# Swapping side chains on a minibinder for a helix-turn-helix protein

The target is a DNA-binding helix-turn-helix protein from Eubacteriales.

Target sequence: MMIIHFDPVLNGCVNMDVASRYSNDEARFLKNIGFRIQFFRKKCGMSQEELAEKSNLSYSTISHIESTSTYPMSIIALYRIAAALNIAPYQLLMFD

Starting binder sequence: NPTADLIFRLVASTRVELPDMRRDARENITSEGLRAERLQLADSIETATIEIEAYAEELAAQS

Co-folded model of the target and the binder:
């Protein structure tokens, strides 16, 4: 299963990952993805449950992605969510 | 640009895993239909990865 790898062991010898699971930049990145998903979902008039069904992800997965900065993100999840929202996956990474 | 750097990390990890995903589908999925669907998913993810990388390159160029 493909997931976002922010672990410094997986990303080489990055000495910035302290005792926390995610750096401030990583947590902000994941939180911003959640905000983008929520924005497009609400624009389409979908509930979290409807998005989960259409993306073939669990309701719990959608809820955690939108509400936490610690949910590990994968391109598979991004692709499925973007397809359900009828947008390109990179649009979920266009933070503003 | 920290956002672009994080996107590049996501792209790199995905590209490492795609050959494993394809190999698993070819070796371990016995249904022709399910195997074809899984391989098509891998192709779709590769296409998405290319587009995501292009966006990250655009971000990096703006810094």
């Amino acid at each position: 299963m493909m997931i976002i790898h922010f672990d410094p062991v997986l990303n080489g010898c990055v000495n910035m990952d302290v005792a926390s699971r995610y750096s401030n930049d990583e947590a902000r990145f994941l939180k911003n993805i959640g905000f983008r998903i929520q924005f497009f979902r609400k624009k389409c008039g979908m509930s979290q449950e409807e998005l989960a069904e259409k993306s073939n992800l669990s309701y719990s997965t959608i809820s955690h992605i939108e509400s936490t900065s610690t949910y590990p993100m994968s391109i598979i999840a991004l692709y499925r969510i973007a397809a359900a929202l009828n947008i390109a996956p990179y649009q979920l990474l266009m933070f503003d | 640009n920290p956002t672009a750097d994080l996107i590049f990390r996501l792209v790199a990890s995905t590209r490492v895993e795609l050959p494993d995903m394809r190999r698993d589908a070819r070796e371990n999925i016995t249904s022709e239909g399910l195997r074809a669907e899984r391989l098509q998913l891998a192709d779709s993810i590769e296409t998405a990865t290319i587009e995501i990388e292009a966006y990250a390159e655009e971000l990096a160029a703006q810094s």

Every structure and every effect on binding described here comes from computation, not experiment.

## Where the binder's two helices meet the target

Step 1. What is the verdict on A48Q/E51Y/Y55V: tighter, looser, or the same binding? Prediction: much looser.

On binder helix 2, Ala48 rests against target Pro89, Glu51 grazes the same region, and Tyr55 lies on target Tyr90, Leu93 and Met94. The variant cannot be placed reliably. Crowding at 48 or losing the broad ring at 55 could be responsible. The starting design remains the current lead.

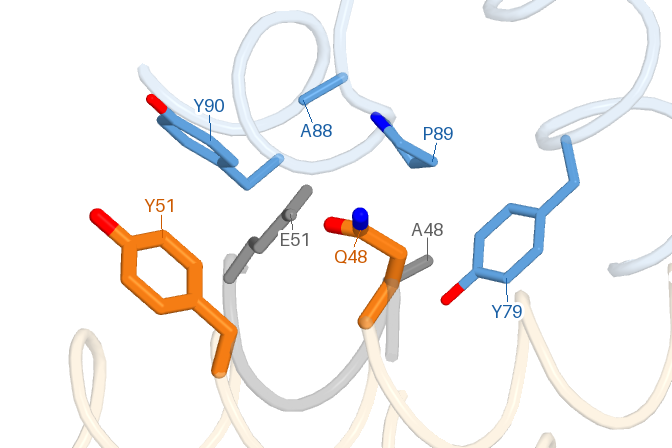
A48Q and E51Y near target Ala88, Pro89 and Tyr90, with old side chains gray, new ones orange and target residues blue. The close-ups each come from a single predicted structure, whose polar contacts are dashed; the description keeps to bonds found in a majority of the models.

Step 2. Should we expect I7N/R9P/I52L to boost binding? Prediction: no, expect a steep decline.

Binder Ile7, on helix 1, touches target Phe29 and Leu93, while Arg9 forms a salt bridge with target Glu26. On helix 2, Ile52 nestles among target Ile75, Pro89, Tyr90 and Leu93. No dependable binding arrangement emerges after the swaps. A polar amide on a greasy surface and a proline within a helix are both plausible causes.

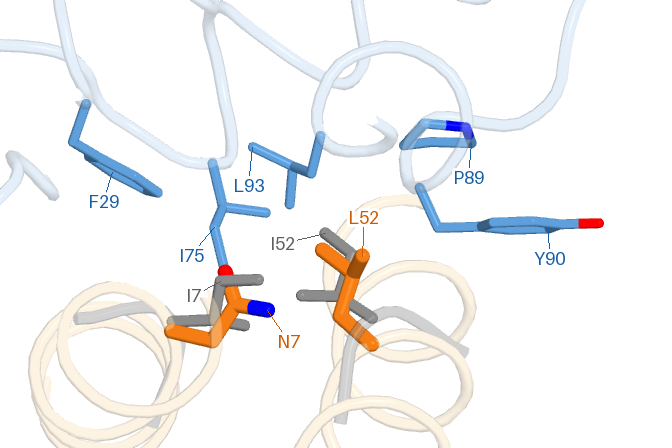
I52L and I7N, overlaid on the earlier pose, with target Phe29, Ile75, Pro89, Tyr90 and Leu93.

Step 3. Does binding survive R9K/S44E/I52K intact? Prediction: no, it weakens sharply.

Again the binder's position becomes uncertain. Lysine keeps the positive charge at 9, but the other swaps put charges where Ser44 meets target Tyr79 and where Ile52 fills its hydrophobic pocket. Burying a charge is probably costly, though the three effects cannot be separated.

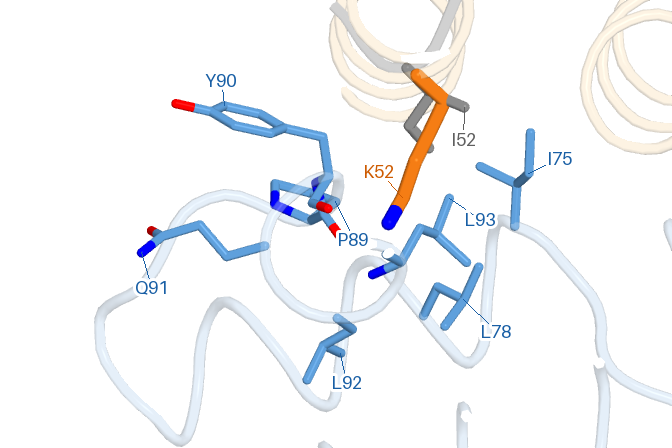
I52K, overlaid on the earlier pose, near target Ile75, Pro89, Tyr90 and Leu93.

## Helix 1 near target Phe29 and Ile75, and partners on helix 2

Step 4. Is binding preserved, improved, or reduced following L10I? Prediction: preserved.

Binder Leu10 leans on target Ile75, whereas isoleucine reaches target Ile4, Phe6 and Phe29. Meanwhile binder Leu6 lets go of target Asp25 and Glu26. Gains and losses seem to cancel, and the swap is not kept.

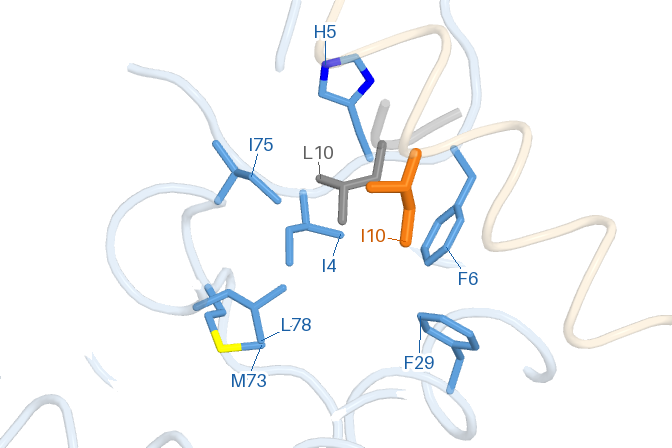
L10I among target Ile4, Phe6, Phe29 and Ile75.

Step 5. Does L6I/E17L/Y55R make binding tighter, looser, or the same? Prediction: far looser.

Binder position 6 trades target Glu26 for Phe6. Leu17 reaches target Met2 and Asn11, where Glu17 only brushed Met1. Arg55 hydrogen-bonds to target Tyr90 but gives up Leu93. The whole binder shifts, gaining some contacts while Leu10 and Thr14 leave target Ile75 and Thr3 leaves target Phe95. The new contacts apparently cannot replace the original fit.

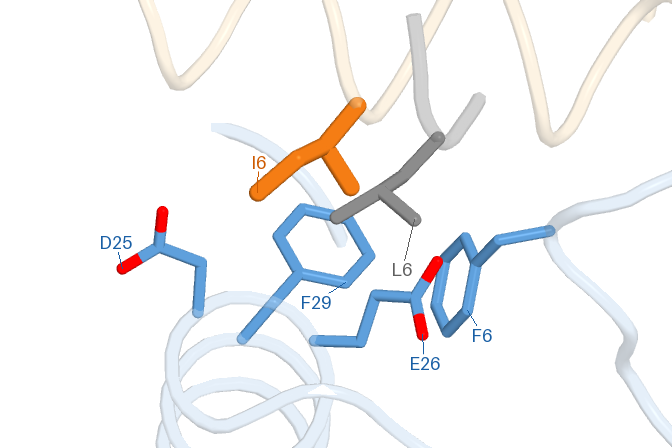
L6I beside target Phe6, Asp25, Glu26 and Phe29.

Step 6. Is R9V/E17M/I52V likely to boost binding? Prediction: no, expect a decline.

Val9 loses the salt bridge to target Glu26, and Met17 picks up target Ile76. Val52, one carbon smaller than isoleucine, keeps target Pro89, Tyr90 and Leu93 but no longer reaches Ile75. An underfilled pocket is one possible explanation.

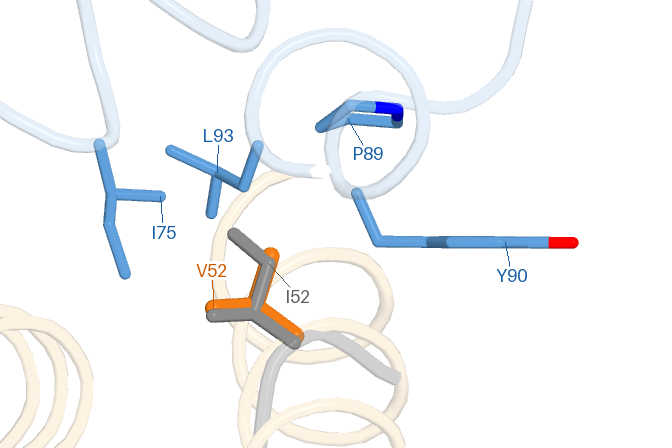
I52V with target Ile75, Pro89, Tyr90 and Leu93.

Step 7. Does binding come through L10N intact? Prediction: no, it weakens greatly.

Asn10 still touches target Ile75, and an unfavorable pairing of binder Arg38 with target Arg80 even disappears, so contacts alone do not explain the result. More likely, the amide gives up water without finding hydrogen-bond partners in these nonpolar surroundings.

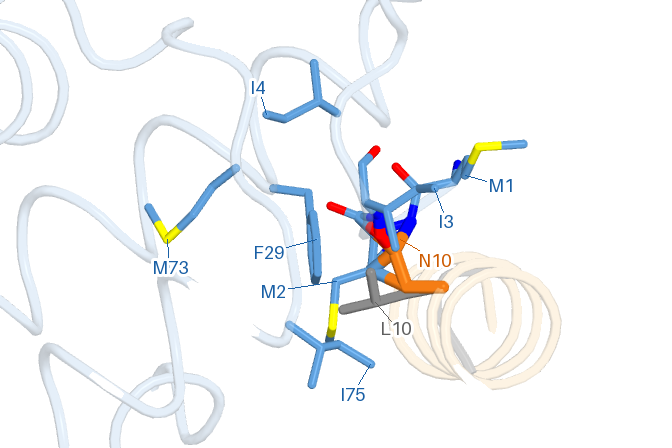
L10N near target Ile4, Phe29, Met73 and Ile75.

Step 8. Is binding preserved, improved, or reduced after L10G/E17N/Y55D? Prediction: greatly reduced.

The model finds no convincing placement. Glycine removes the side chain facing target Ile75, and aspartate replaces the ring covering target Tyr90, Leu93 and Met94. Both probably matter more than the swap at binder position 17, which had little contact to lose.

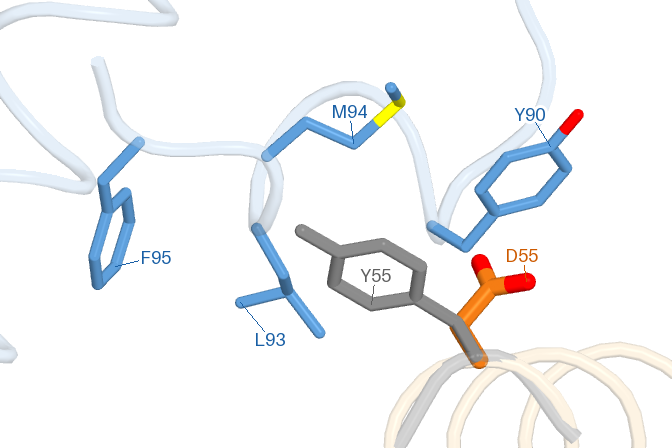
Y55D, overlaid on the earlier pose, with target Tyr90, Leu93, Met94 and Phe95.

Step 9. What is the verdict on L6I/L10I/L41W: tighter, looser, or the same? Prediction: much looser.

Binder position 6 adds target Phe6, and position 10 adds target Ile4, Phe6 and Phe29. On helix 2, Trp41 meets target Arg80 instead of Tyr79, which Leu41 covered. Since L10I alone is neutral, suspicion falls on the other swaps or the combination. More contacts need not mean a better fit.

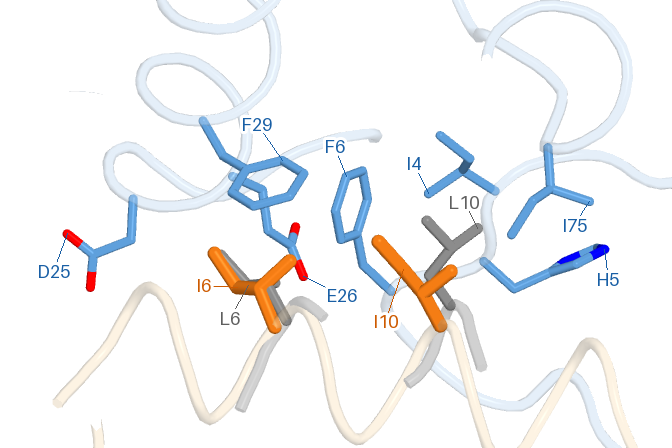
L6I and L10I with target Ile4, Phe6, Asp25, Glu26, Phe29 and Ile75.

Step 10. Should we expect a boost from R9T? Prediction: no, expect no change.

Thr9 makes no lasting contact, so the salt bridge to target Glu26 goes at no apparent cost. Perhaps water competes well for these charges. This also suggests that the lost bridge was not the main problem in step 6. Arg9 stays.

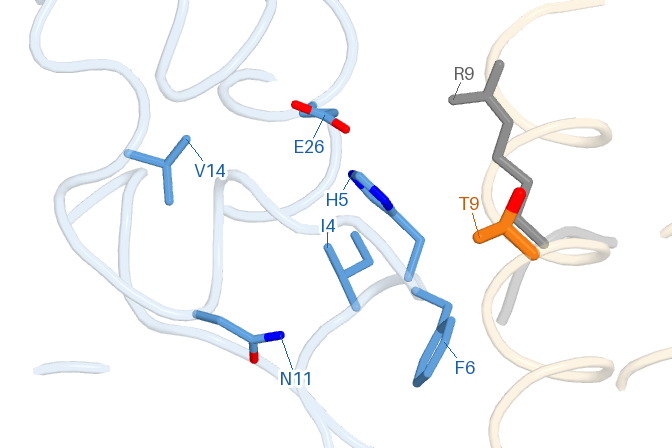
R9T near target Phe6 and Glu26.

Step 11. Does binding survive E51W/I52W/Y55M? Prediction: no, it weakens severely.

All three new side chains are hydrophobic, yet the binder has no reliable position. Tryptophan may be too bulky for Ile52's pocket between target Ile75 and Tyr90, although the neighboring swaps could contribute.

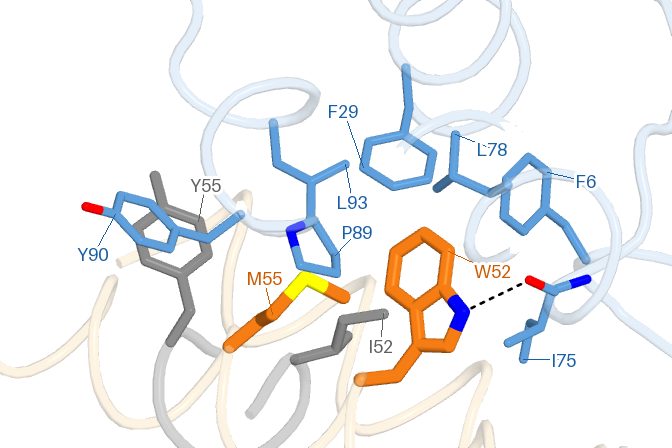
I52W and Y55M near target Ile75, Pro89, Tyr90 and Leu93.

Step 12. Is binding preserved, improved, or reduced following L10P? Prediction: preserved.

Pro10 keeps the contact with target Ile75, and binder Val11 joins it. Proline usually strains a helix, so this is surprising. With isoleucine and proline tolerated but asparagine costly, nonpolar character seems to matter more here than shape. The current lead is still the starting design.

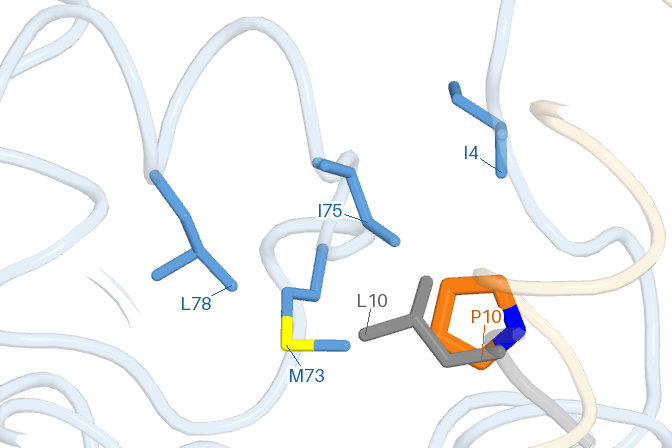
L10P with target Ile4, Met73, Ile75 and Leu78.

## Around target Ile76 and the N-terminus

Step 13. Tighter, looser, or the same with S13Q/T14S/E17Q? Prediction: tighter.

Gln13 reaches target Met1, where Ser13 had no regular partner. Ser14 keeps Thr14's contact with target Ile75, and Gln17 grazes target Met1 and Ile76. Binder Leu10 gains target Phe29, and binder Arg38 is no longer near target Arg80. Helix 1 may sit more comfortably, but no single swap can take the credit. All three enter the current lead.

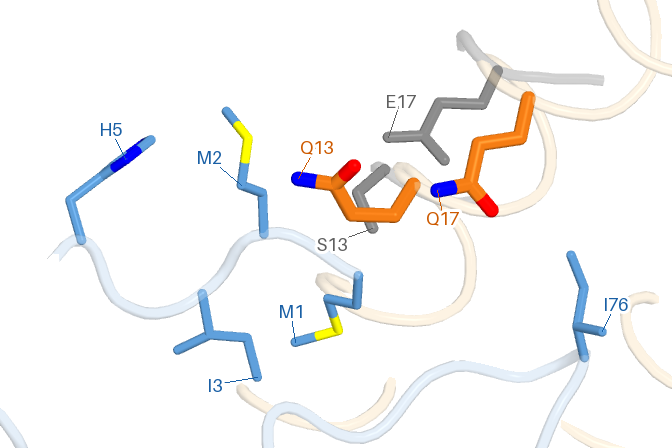
S13Q and E17Q near target Met1, Met2 and Ile76.

Step 14. Should we expect I45V to boost binding? Prediction: yes, a boost is likely.

In the current lead, Ile45 on helix 2 touches target Ile76 and Tyr79, and valine touches the same residues. Those contacts do not explain the gain, though a smaller side chain may let the helix settle more snugly. The swap is carried forward.

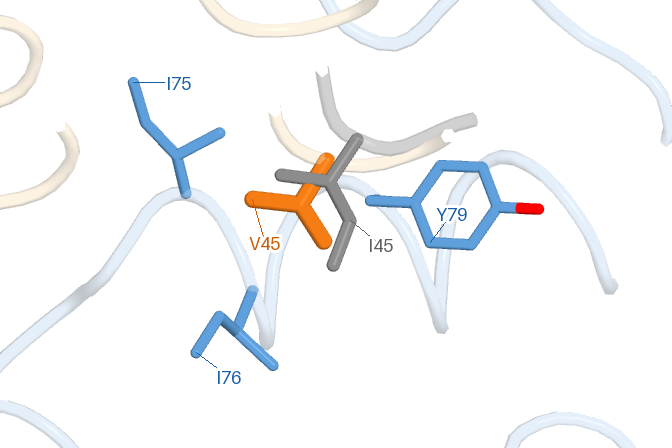
I45V beside target Ile75, Ile76 and Tyr79.

Step 15. Does binding survive Q13N intact? Prediction: yes, intact.

In the current lead, Gln13 lies against target Met2, and the shorter asparagine loses that contact. It evidently contributes little, so glutamine's reach is unlikely to explain step 13 by itself. Gln13 stays.

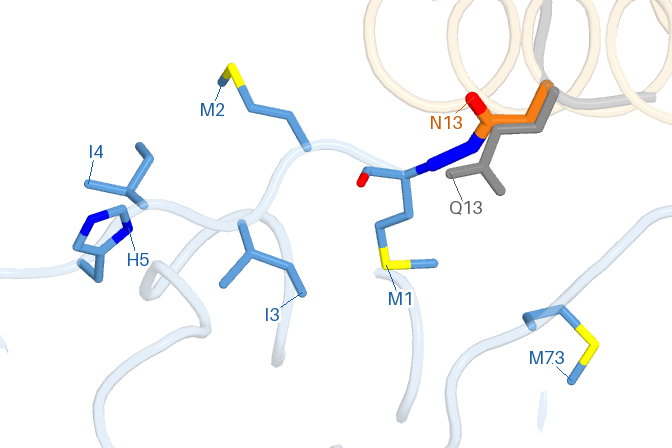
Q13N near target Met1, Met2 and Ile4.

## The faces at target Tyr90 and Glu26

Step 16. Is binding preserved, improved, or reduced following I52D? Prediction: drastically reduced.

This swap alone leaves the binder without a trustworthy pose. Aspartate removes Ile52's packing against target Ile75, Pro89, Tyr90 and Leu93 and offers them a charge instead. It is direct evidence that the modelled interface depends on this position.

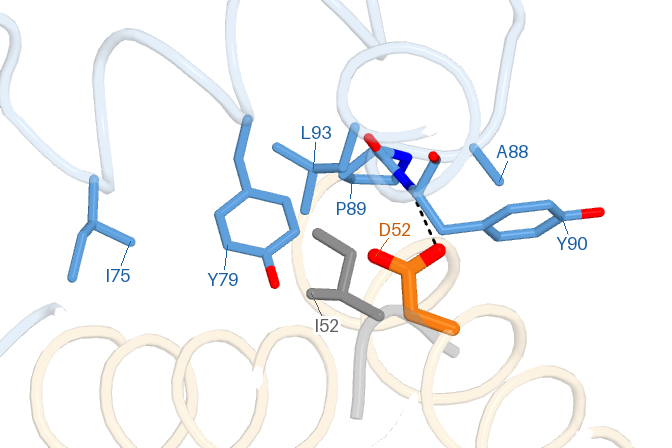
I52D among target Ile75, Pro89, Tyr90 and Leu93.

Step 17. What is the verdict on R9H: tighter, looser, or the same? Prediction: the same.

Binder Arg9 now touches target Phe6 as well as pairing with Glu26, and histidine holds neither. As with threonine, the loss seems harmless. The current lead keeps arginine.

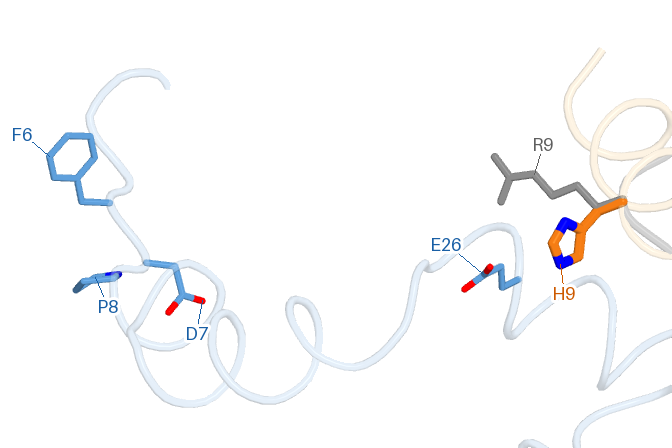
R9H near target Phe6 and Glu26.

Step 18. Can we expect a boost from R9V/Q17F/Y55M? Prediction: no, expect a decline.

Val9 exchanges target Phe6 and Glu26 for Ile3, and Phe17 makes fuller contact with target Ile76. Met55 keeps target Tyr90 and Leu93 but loses Met94, while binder Ile52 loses target Pro89. Given the tolerance at 9, poorer packing along helix 2 is a reasonable but unproven explanation.

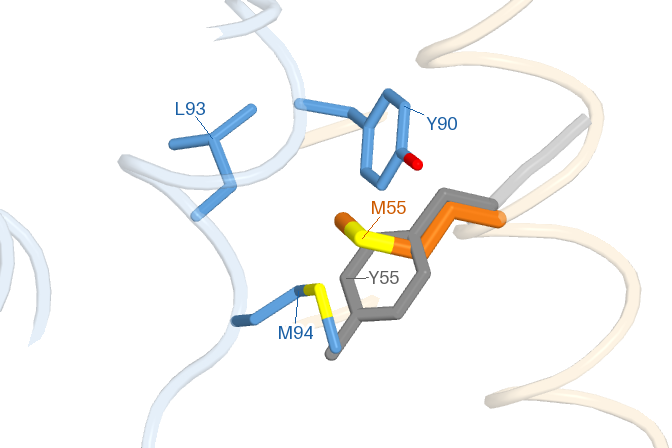
Y55M with target Tyr90, Leu93 and Met94.

## What this target wants

The best design overall carries S13Q/T14S/E17Q/I45V. It is predicted to bind far better than the starting design, and its interface is modelled with confidence.

Final binder sequence: NPTADLIFRLVAQSRVQLPDMRRDARENITSEGLRAERLQLADSVETATIEIEAYAEELAAQS

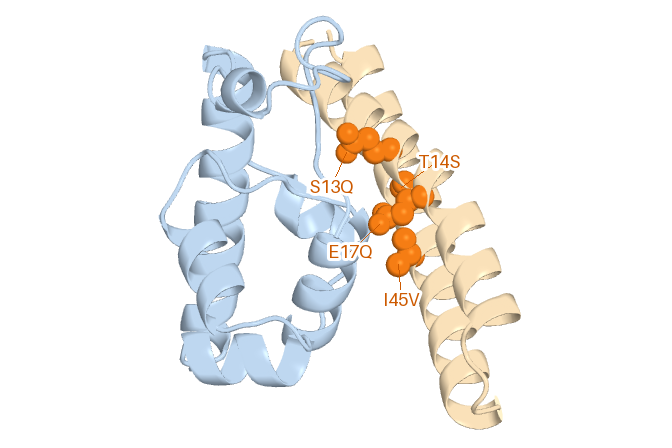
The final complex, with the target pale blue, the binder pale orange and side chains that differ from the start as orange spheres.

The predictions favor a hydrophobic, moderately sized side chain at binder position 52, facing target Ile75, Pro89, Tyr90 and Leu93, and a nonpolar one at 10, facing target Ile4, Phe29 and Ile75. They prefer valine to isoleucine at 45, against target Ile76 and Tyr79, and favor Gln13, Ser14 and Gln17 as a group. The salt bridge from binder position 9 appears optional.

Binder Leu6 and Ile7 cover target Phe29, Leu41 and Ala48 meet target Tyr79, and Tyr55 covers target Tyr90, Leu93 and Met94. These look worth keeping, although they were changed only alongside other residues.

Above all, the predictions argue against a charge at 52 or a polar amide at 10. They also counsel caution with bulky replacements along helix 2, even when these promise more hydrophobic contact.